The target was the KH domain of heterogeneous nuclear RNP K-like protein 2 from Saccharomyces cerevisiae.

Target sequence: IGYVRLIVANSHISSIIGKAGATIKSLINKHGVKIVASKDFLPASDERIIEIQGFPGSITNVLIEI

Starting antibody Fv, with its heavy (H:) and light (L:) chains each numbered sequentially: VH: QVQLVQSGAEVKKPGSSVKVSCKASGGSISDNDISWVRQAPGQGLEWMGWIIVIDGYTNYAQKFQGRVIITADESSNTAYMELNSLKSEDTAVYYCAKIMLNEPEELVFSGGLGLDIWGQGTMVTVSS VL: DIVLTQTPLSLPVSLGDQASISCRSSQSLELFDDESYLHWYLQKPGQSPKLLIYKGSNRFSGVPDRFSGSGSGTDFTLKISRVEAEDLGVYFCSQGLPRNPYTFGAGTKLELK

Modelled complex:
């Protein structure tokens, strides 16, 4: 199990999550990963940290789709 | 809260096919991932496969690979499970069920959650 | 496929008894930190299964607190602190470990002595 952390604009995180969480649920179930976004914005920013955990190949596939 | 209502009981002959429907109400089928699970009389539960409705991705249990087709139609808000080449051992109650959505930490998302809403079941009897 | 073994297969009780049901997995059901992909269902006679406990120990909405789940790795337990008539039926454990097909235990029938 590996993980990757990215800095992502909040609007992009909203896109990744999708309506009612349907988009992110698809990513999670299709690739078998866990995705966590930070609750707080980075200082003086509208960016958050997003963490993707899973097998390296699964993480790669998620990164390609987002 | 989404509700799932399934089509009625069916009696089929060996070698034929059955297509069971699962209509969502109180929410959109496309917001959900739908699993199909069957239960032979007096037996336990057997997962057949699922569909991630938003993108049409399906995954089938090895036992049913090649015989089962799971689909969804957003316009009718309905998911379907078709089982081909029926045998007497396919006699069972067939359930559709949705995968539970992630909990209130809106920013923590993981799969593999339980099946929180189940249809009422559809009895399929295969006999000559 | 991941095999789940439930014990006992039949559990006769009197109302008010404590009940304990075991589920053992053929492999660990933990993948990410502190998450156990083990769920518990109750199927009452003539009804569809209903989710009781998800991810090892979390009670689903509306499930009374007399139900509790515990365990980790390969060994899991469902406990009912005081059995009521509405609790009778068949209990199933199920696993949802990512990248694996869902599987179910064979069931434990909770019934009156």
């Amino acid at each position: 199990i590996g993980y990757v952390r990215l800095i992502v604009a909040n609007s992009h995180i909203s896109s990744i999550i999708g309506k009612a969480g349907a988009t992110i649920k698809s990513l999670i179930n299709k690739h078998g990963v866990k995705i966590v976004a930070s609750k707080d914005f980075l200082p003086a920013s509208d960016e958050r940290i997003i963490e993707i955990q899973g097998f390296p190949g699964s993480i790669t596939n998620v990164l390609i789709e987002i | 809260q989404v509700q799932l209502v399934q089509s009625g009981a069916e009696v089929k002959k060996p070698g034929s096919s059955v297509k069971v429907s699962c209509k969502a109400s109180g929410g959109s089928i496309s917001d959900n991932d739908i699993s199909w699970v069957r239960q032979a009389p007096g037996q336990g539960l057997e997962w057949m496969g699922w569909i991630i409705v938003i993108d049409g991705y399906t995954n089938y249990a090895q036992k049913f690979q090649g015989r089962v087709i799971i689909t969804a139609d957003e316009s009718s808000n309905t998911a379907y499970m078709e089982l081909n080449s029926l045998k007497s051992e396919d006699t069972a109650v067939y359930y559709c069920a949705k995968i539970m959505l992630n909990e209130p930490e809106e920013l923590v998302f993981s799969g593999g959650l339980g099946l929180d809403i189940w249809g009422q079941g559809t009895m399929v009897t295969v006999s000559s | 496929d991941i095999v789940l073994t439930q014990t006992p297969l039949s559990l006769p009780v009197s109302l008010g008894d404590q009940a304990s049901i075991s589920c053992r997995s053929s492999q660990s059901l933990e993948l990410f930190d502190d998450e156990s992909y083990l769920h518990w269902y109750l199927q009452k006679p003539g009804q569809s299964p209903k989710l009781l406990i998800y991810k090892g120990s979390n009670r689903f909405s509306g499930v009374p607190d007399r139900f509790s789940g515990s365990g980790s790795g390969t060994d899991f337990t469902l406990k009912i602190s005081r059995v009521e008539a509405e609790d009778l039926g068949v209990y199933f454990c199920s696993q949802g470990l990512p990248r694996n097909p869902y599987t179910f235990g064979a069931g434990t029938k909770l019934e009156l002595k």

All structures and binding changes described here were computed predictions, not experimental observations.

Round 1 swapped F to M at position L:32, a predicted loss for binding against the starting design, which was the first template. In CDR-L1, the ring of L:F32 had rested against target I1, V33, K34, Q53 and G54. The methionine variant could not be placed reliably, so its contacts were unknown. A flexible chain was probably a poor substitute for a broad, rigid ring on this patch, and L:F32 stayed.

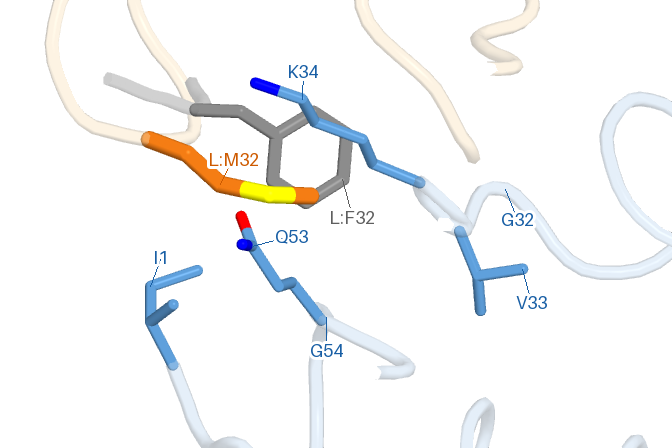
F to M at position L:32, with the old side chain gray, the new one orange, and target residues including I1, K34 and Q53 blue. Throughout, dashed lines are the polar contacts of just the one model drawn; the description keeps to bonds found in a majority of the models.

In round 2, the variant with F to Y at position H:109 was about level with the template in predicted binding. Either ring at this CDR-H3 position lay against target helix residues I24 and I28, and the backbone hydrogen bond to target I35 persisted. The added hydroxyl found no partner on the target, and the template kept its phenylalanine.

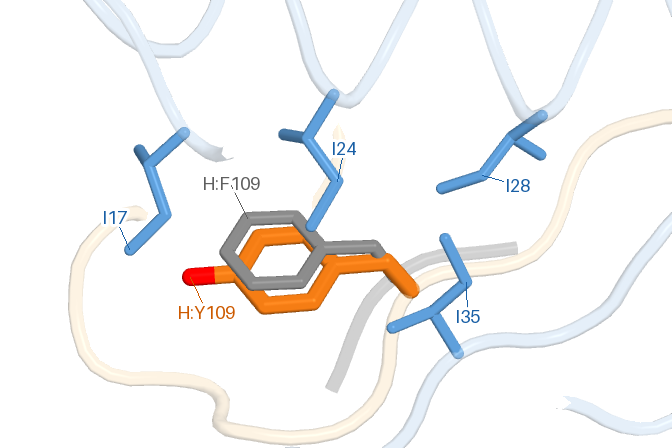
F to Y at position H:109, beside target I17, I24, I28 and I35.

Round 3 tried S to T at position H:110, and predicted affinity went up. The CDR-H3 serine had leaned on target K34, whereas threonine only grazed target I28, V33 and K34. Elsewhere, H:D33 gained a salt bridge to target K25. The benefit may have been indirect, with the branched side chain adjusting how the loop sat. The swap entered the template.

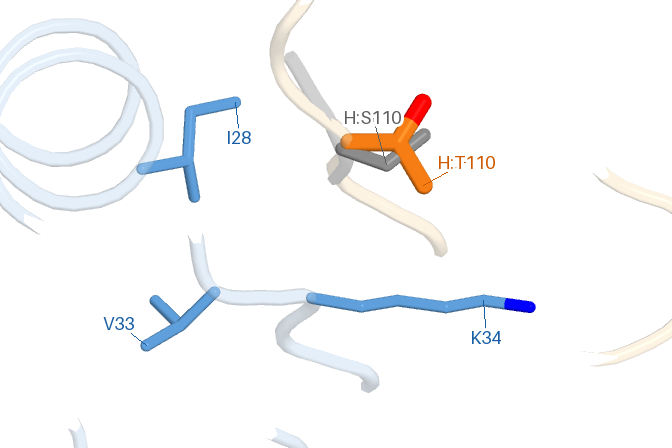
S to T at position H:110, near target I28, V33 and K34.

In round 4, I to L at position H:54 was a computed loss for binding. Isoleucine in CDR-H2 had touched target A22, and leucine reached T23 on the same helix as well, but the salt bridge between H:D33 and target K25 disappeared. Moving the side chain's branch point may have shifted the fit along the helix, at a cost the added contact did not repay. The swap was dropped.

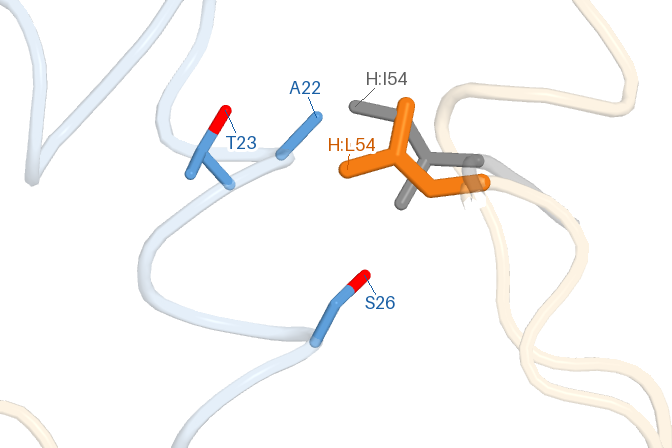
I to L at position H:54, with target A22, T23 and S26.

Round 5 combined L to E at position H:101 with P to S at position L:98, giving a far weaker predicted binder than the template. H:L101 in CDR-H3 had lain against target K25, and L:P98 in CDR-L3 against target G32. No dependable arrangement of the new complex emerged. The glutamate could have fitted badly, or losing proline could have loosened its loop, but the effects could not be separated. Neither swap was kept.

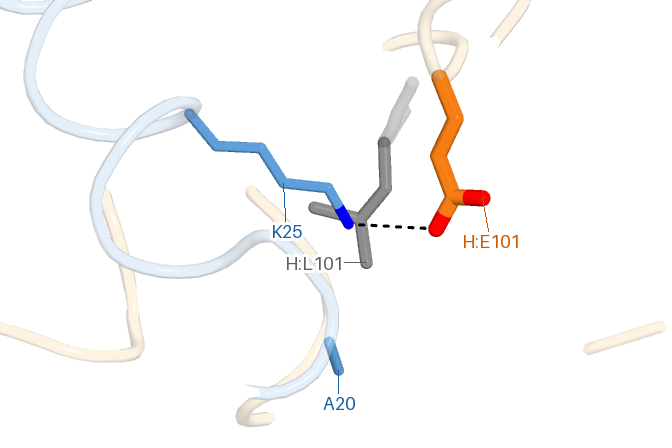
L to E at position H:101, near target A20 and K25.

With W to Y at position H:50 in round 6, modelled affinity fell. The CDR-H2 tryptophan had pressed against target N29, while tyrosine formed a hydrogen bond to that residue's backbone instead. The larger ring's surface was apparently worth more than a polar bond that must compete with water. H:W50 remained.

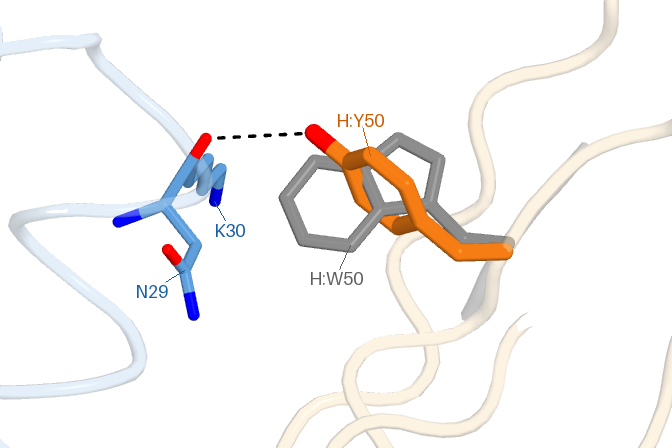
W to Y at position H:50, beside target N29 and K30.

Round 7 swapped L to Y at position H:107, which came out as a loss for predicted binding. Both CDR-H3 residues contacted target A37 and K39 and made a backbone hydrogen bond to A37, so the local contacts did not explain the result. The bridge from H:D33 to target K25 was lost, perhaps because the bulkier ring shifted the binder. The template kept leucine.

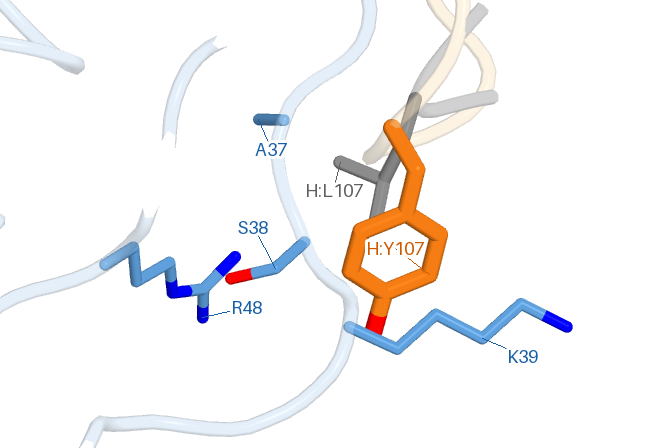
L to Y at position H:107, with target A37, S38, K39 and R48.

The round 8 variant, E to D at position L:35, was predicted to bind more strongly than the template. Both acids formed a salt bridge from CDR-L1 to target K34. Aspartate is shorter by a methylene group and may have held the same charge pair with less flexibility to give up, though the contacts alone did not settle this. L:D35 was carried forward.

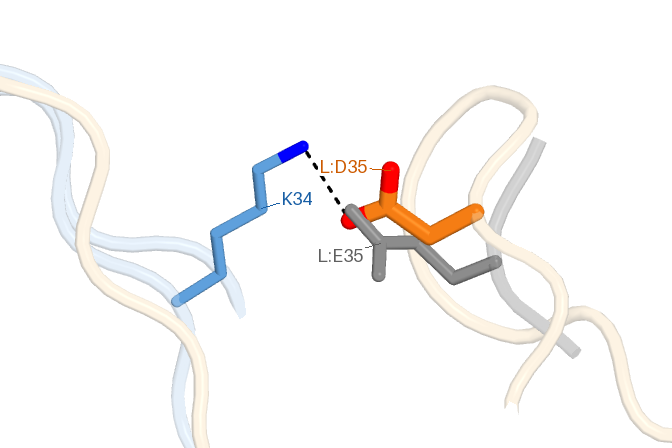
E to D at position L:35, beside target K34.

Round 9 tried F to E at position H:109, and computed affinity dropped sharply. In the template, the ring sat among target I17, I24 and I28. Glutamate retained the backbone bond to target I35 but left those isoleucines for target K34 and V36. The bridge from H:D33 to target K25 and the contact of L:L31 with target F55 also vanished. A greasy patch that had accepted either aromatic ring seemed unsuited to a charge, and the swap was discarded.

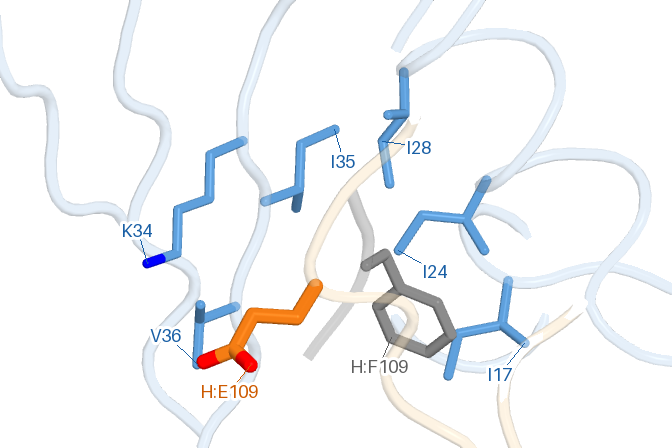
F to E at position H:109, with target I17, I24, I28, K34 and V36.

In round 10, L to D at position H:101 was a predicted gain for binding. Leucine's nonpolar contact with target K25 became a salt bridge. H:D33 gave up its own bridge to that lysine, and the backbone of H:G112 gained a hydrogen bond to target N29. Aspartate here seemed a well-placed partner for the lysine, and it joined the template. Glutamate in round 5 had offered the same charge, so its extra length or the accompanying light-chain swap may have been the problem there.

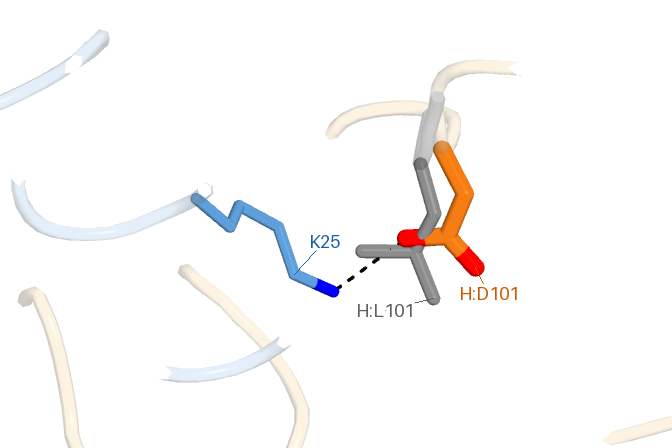
L to D at position H:101, beside target K25.

Round 11 paired D to Y at position H:55 with F to A at position L:32, and the variant was modelled as a much weaker binder than the template. H:D55 in CDR-H2 had made a hydrogen bond to target S26 and a salt bridge to target K30, while L:F32 had covered the patch around target V33 and Q53. The variant's position on the target was uncertain. Removing either the charge or the light-chain ring could have hurt, and both swaps were rejected.

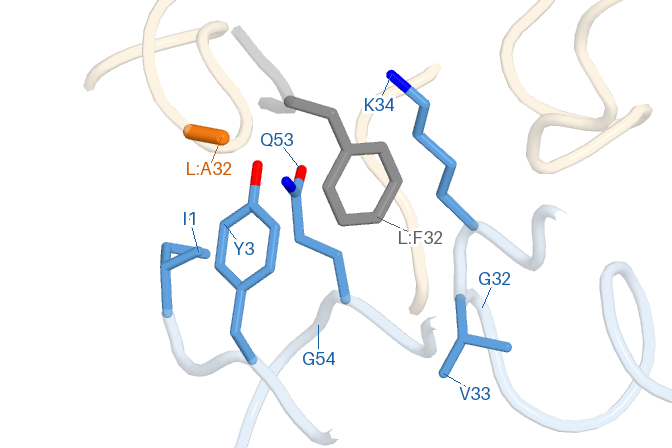
F to A at position L:32, with target I1, V33, K34, Q53 and G54.

After V to T at position H:108 in round 12, predicted affinity was essentially flat. Both residues rested on target V36, in the strand alongside CDR-H3. Threonine has nearly the shape of valine, which probably let it keep the contact despite its hydroxyl. The template did not change.

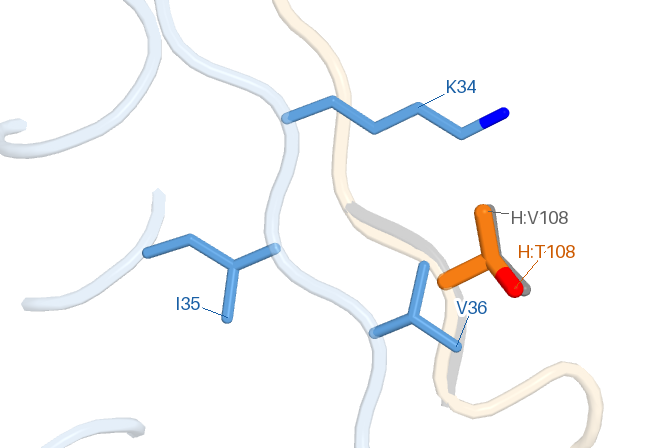
V to T at position H:108, along target K34, I35 and V36.

Round 13 swapped I to T at position H:54, which was roughly neutral for computed binding. The firm contact with target A22 gave way to a light brush against target A22 and S26. H:T110 settled onto target K34, while H:G112 lost its bond to target N29. These shifts may have offset each other, and threonine's early branching, shared with isoleucine, may have suited the site better than leucine's shape. H:I54 stayed.

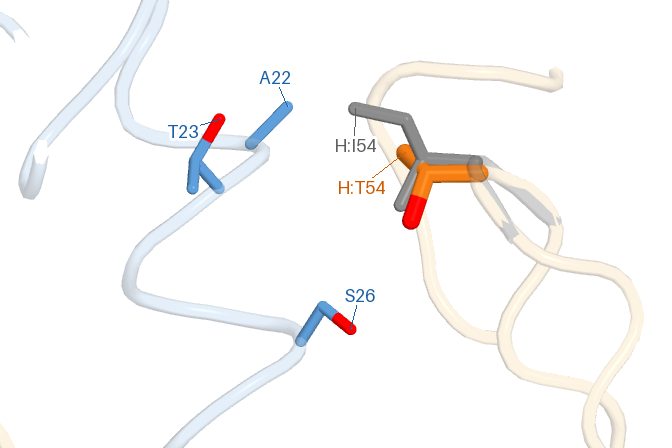
I to T at position H:54, near target A22, T23 and S26.

The round 14 variant, N to Q at position L:100, was predicted to bind about as well as the template. Neither amide made lasting contact with the target from this CDR-L3 position, so the extra length presumably had little to act on. The swap was not adopted.

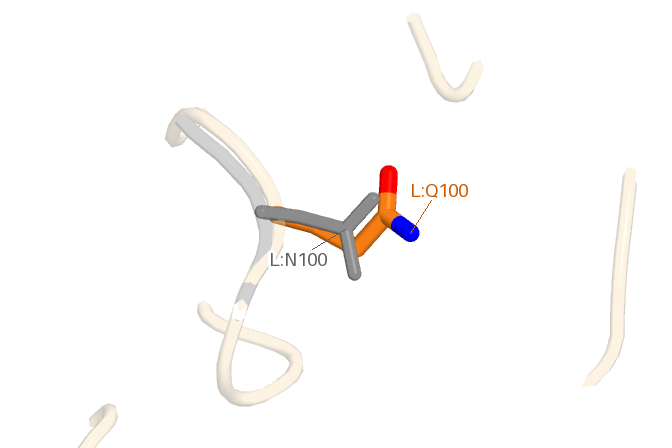
N to Q at position L:100, with no target residue close enough to draw.

Round 15 combined D to I at position H:33 with V to T at position H:108, and expected affinity rose. In CDR-H1, aspartate's hydrogen bond to target N29 was replaced by isoleucine lying against target K25 and N29, while H:I52 lost contact with N29. H:T108 only skimmed target K34, I35 and V36, where valine had rested on V36.

Since the threonine swap alone had been neutral on this template, H:I33 was the likelier source of the gain, although a joint effect remained possible. With H:D101 already pairing with target K25, a nonpolar surface beside the lysine's carbon chain may have been more useful than another acid. Both swaps were carried forward.

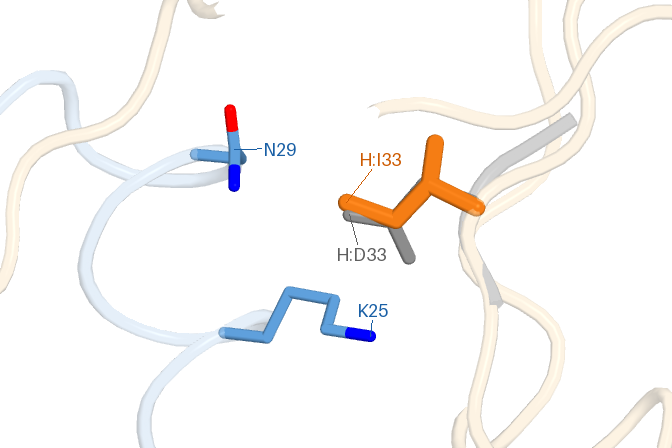
D to I at position H:33, beside target K25 and N29.

In round 16, R to Q at position L:99 was about neutral for predicted binding. The CDR-L3 arginine had lain against target F55 and hydrogen-bonded to target S58. Glutamine kept that bond but traded F55 for contacts with target H31 and G32, including a hydrogen bond to the histidine's backbone. The exchange appeared even, and arginine stayed.

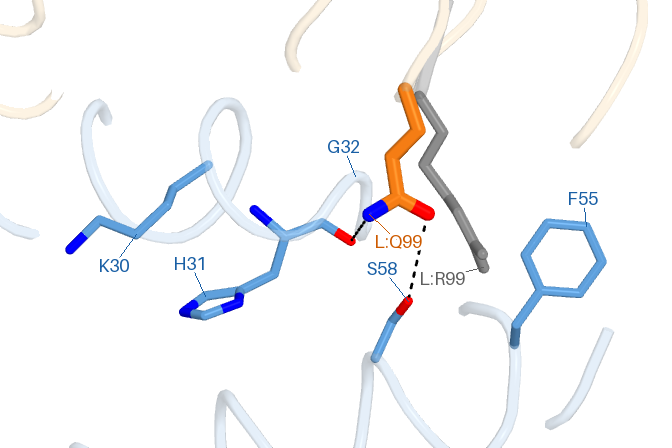
R to Q at position L:99, with target H31, G32, F55 and S58.

The round 17 variant carried I to T at position H:33 and T to S at position H:110, and was a weaker predicted binder than the template. H:T33 hydrogen-bonded to target N29 in place of isoleucine's packing against target K25 and N29. H:S110 returned to target K34 and H:I52 to target N29, but H:F109 lost target I17 and H:G112 lost its bond to target N29. Both swaps removed residues acquired in earlier gains, so either could have contributed. Neither was retained.

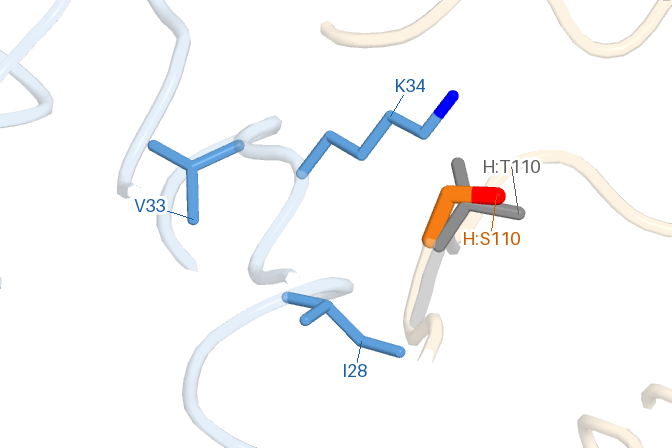
T to S at position H:110, near target I28, V33 and K34.

Round 18 tried S to T at position H:30 with D to S at position L:33, and modelled affinity hardly moved. In CDR-H1, either residue only brushed target A22. In CDR-L1, aspartate's hydrogen bonds to target Y3 and Q53 gave way to a faint contact between serine and target K34. Those bonds seemed to add little, unless the other swap compensated. The template was left as it stood.

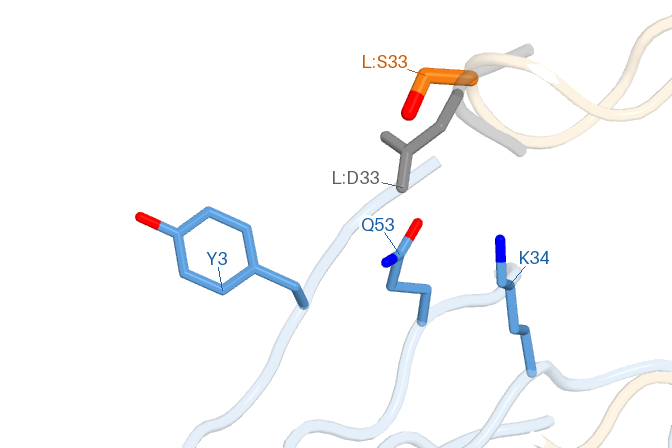
D to S at position L:33, with target Y3, K34 and Q53.

The best design overall was the template from round 15, predicted to bind far better than the start. It carried D to I at position H:33, L to D at position H:101, V to T at position H:108, S to T at position H:110 and E to D at position L:35, and its interface was modelled with confidence.

Final sequence: VH: QVQLVQSGAEVKKPGSSVKVSCKASGGSISDNIISWVRQAPGQGLEWMGWIIVIDGYTNYAQKFQGRVIITADESSNTAYMELNSLKSEDTAVYYCAKIMDNEPEELTFTGGLGLDIWGQGTMVTVSS VL: DIVLTQTPLSLPVSLGDQASISCRSSQSLELFDDDSYLHWYLQKPGQSPKLLIYKGSNRFSGVPDRFSGSGSGTDFTLKISRVEAEDLGVYFCSQGLPRNPYTFGAGTKLELK

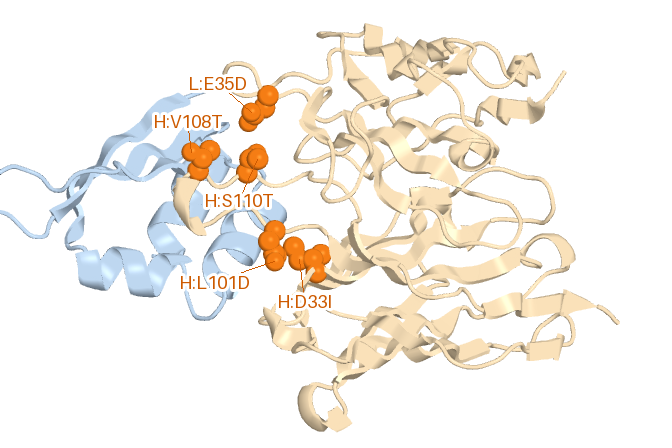
The whole final complex, with the target pale blue, the binder pale orange and the side chains that differ from the start as orange spheres.

Taken together, the predictions favored an aromatic ring at H:109 against target I17, I24 and I28, phenylalanine at L:32 on the patch around target V33 and Q53, and tryptophan at H:50 against target N29. Backbone bonds from H:107 and H:109 tied CDR-H3 to the target strand at A37 and I35. Short acids met the target's lysines, with H:D101 at K25, L:D35 at K34 and H:D55 at K30, though H:D55 was never changed alone. Threonine was preferred at H:110, and probably a branched nonpolar residue at H:33.

The swaps tried at H:108, L:99 and L:100 made little difference by themselves. The predictions argued against a charge at H:109, losing the ring at L:32, a smaller ring at H:50, tyrosine's bulk at H:107 and leucine at H:54. They also gave no reason to trade a well-fitted nonpolar contact for a hydrogen bond alone.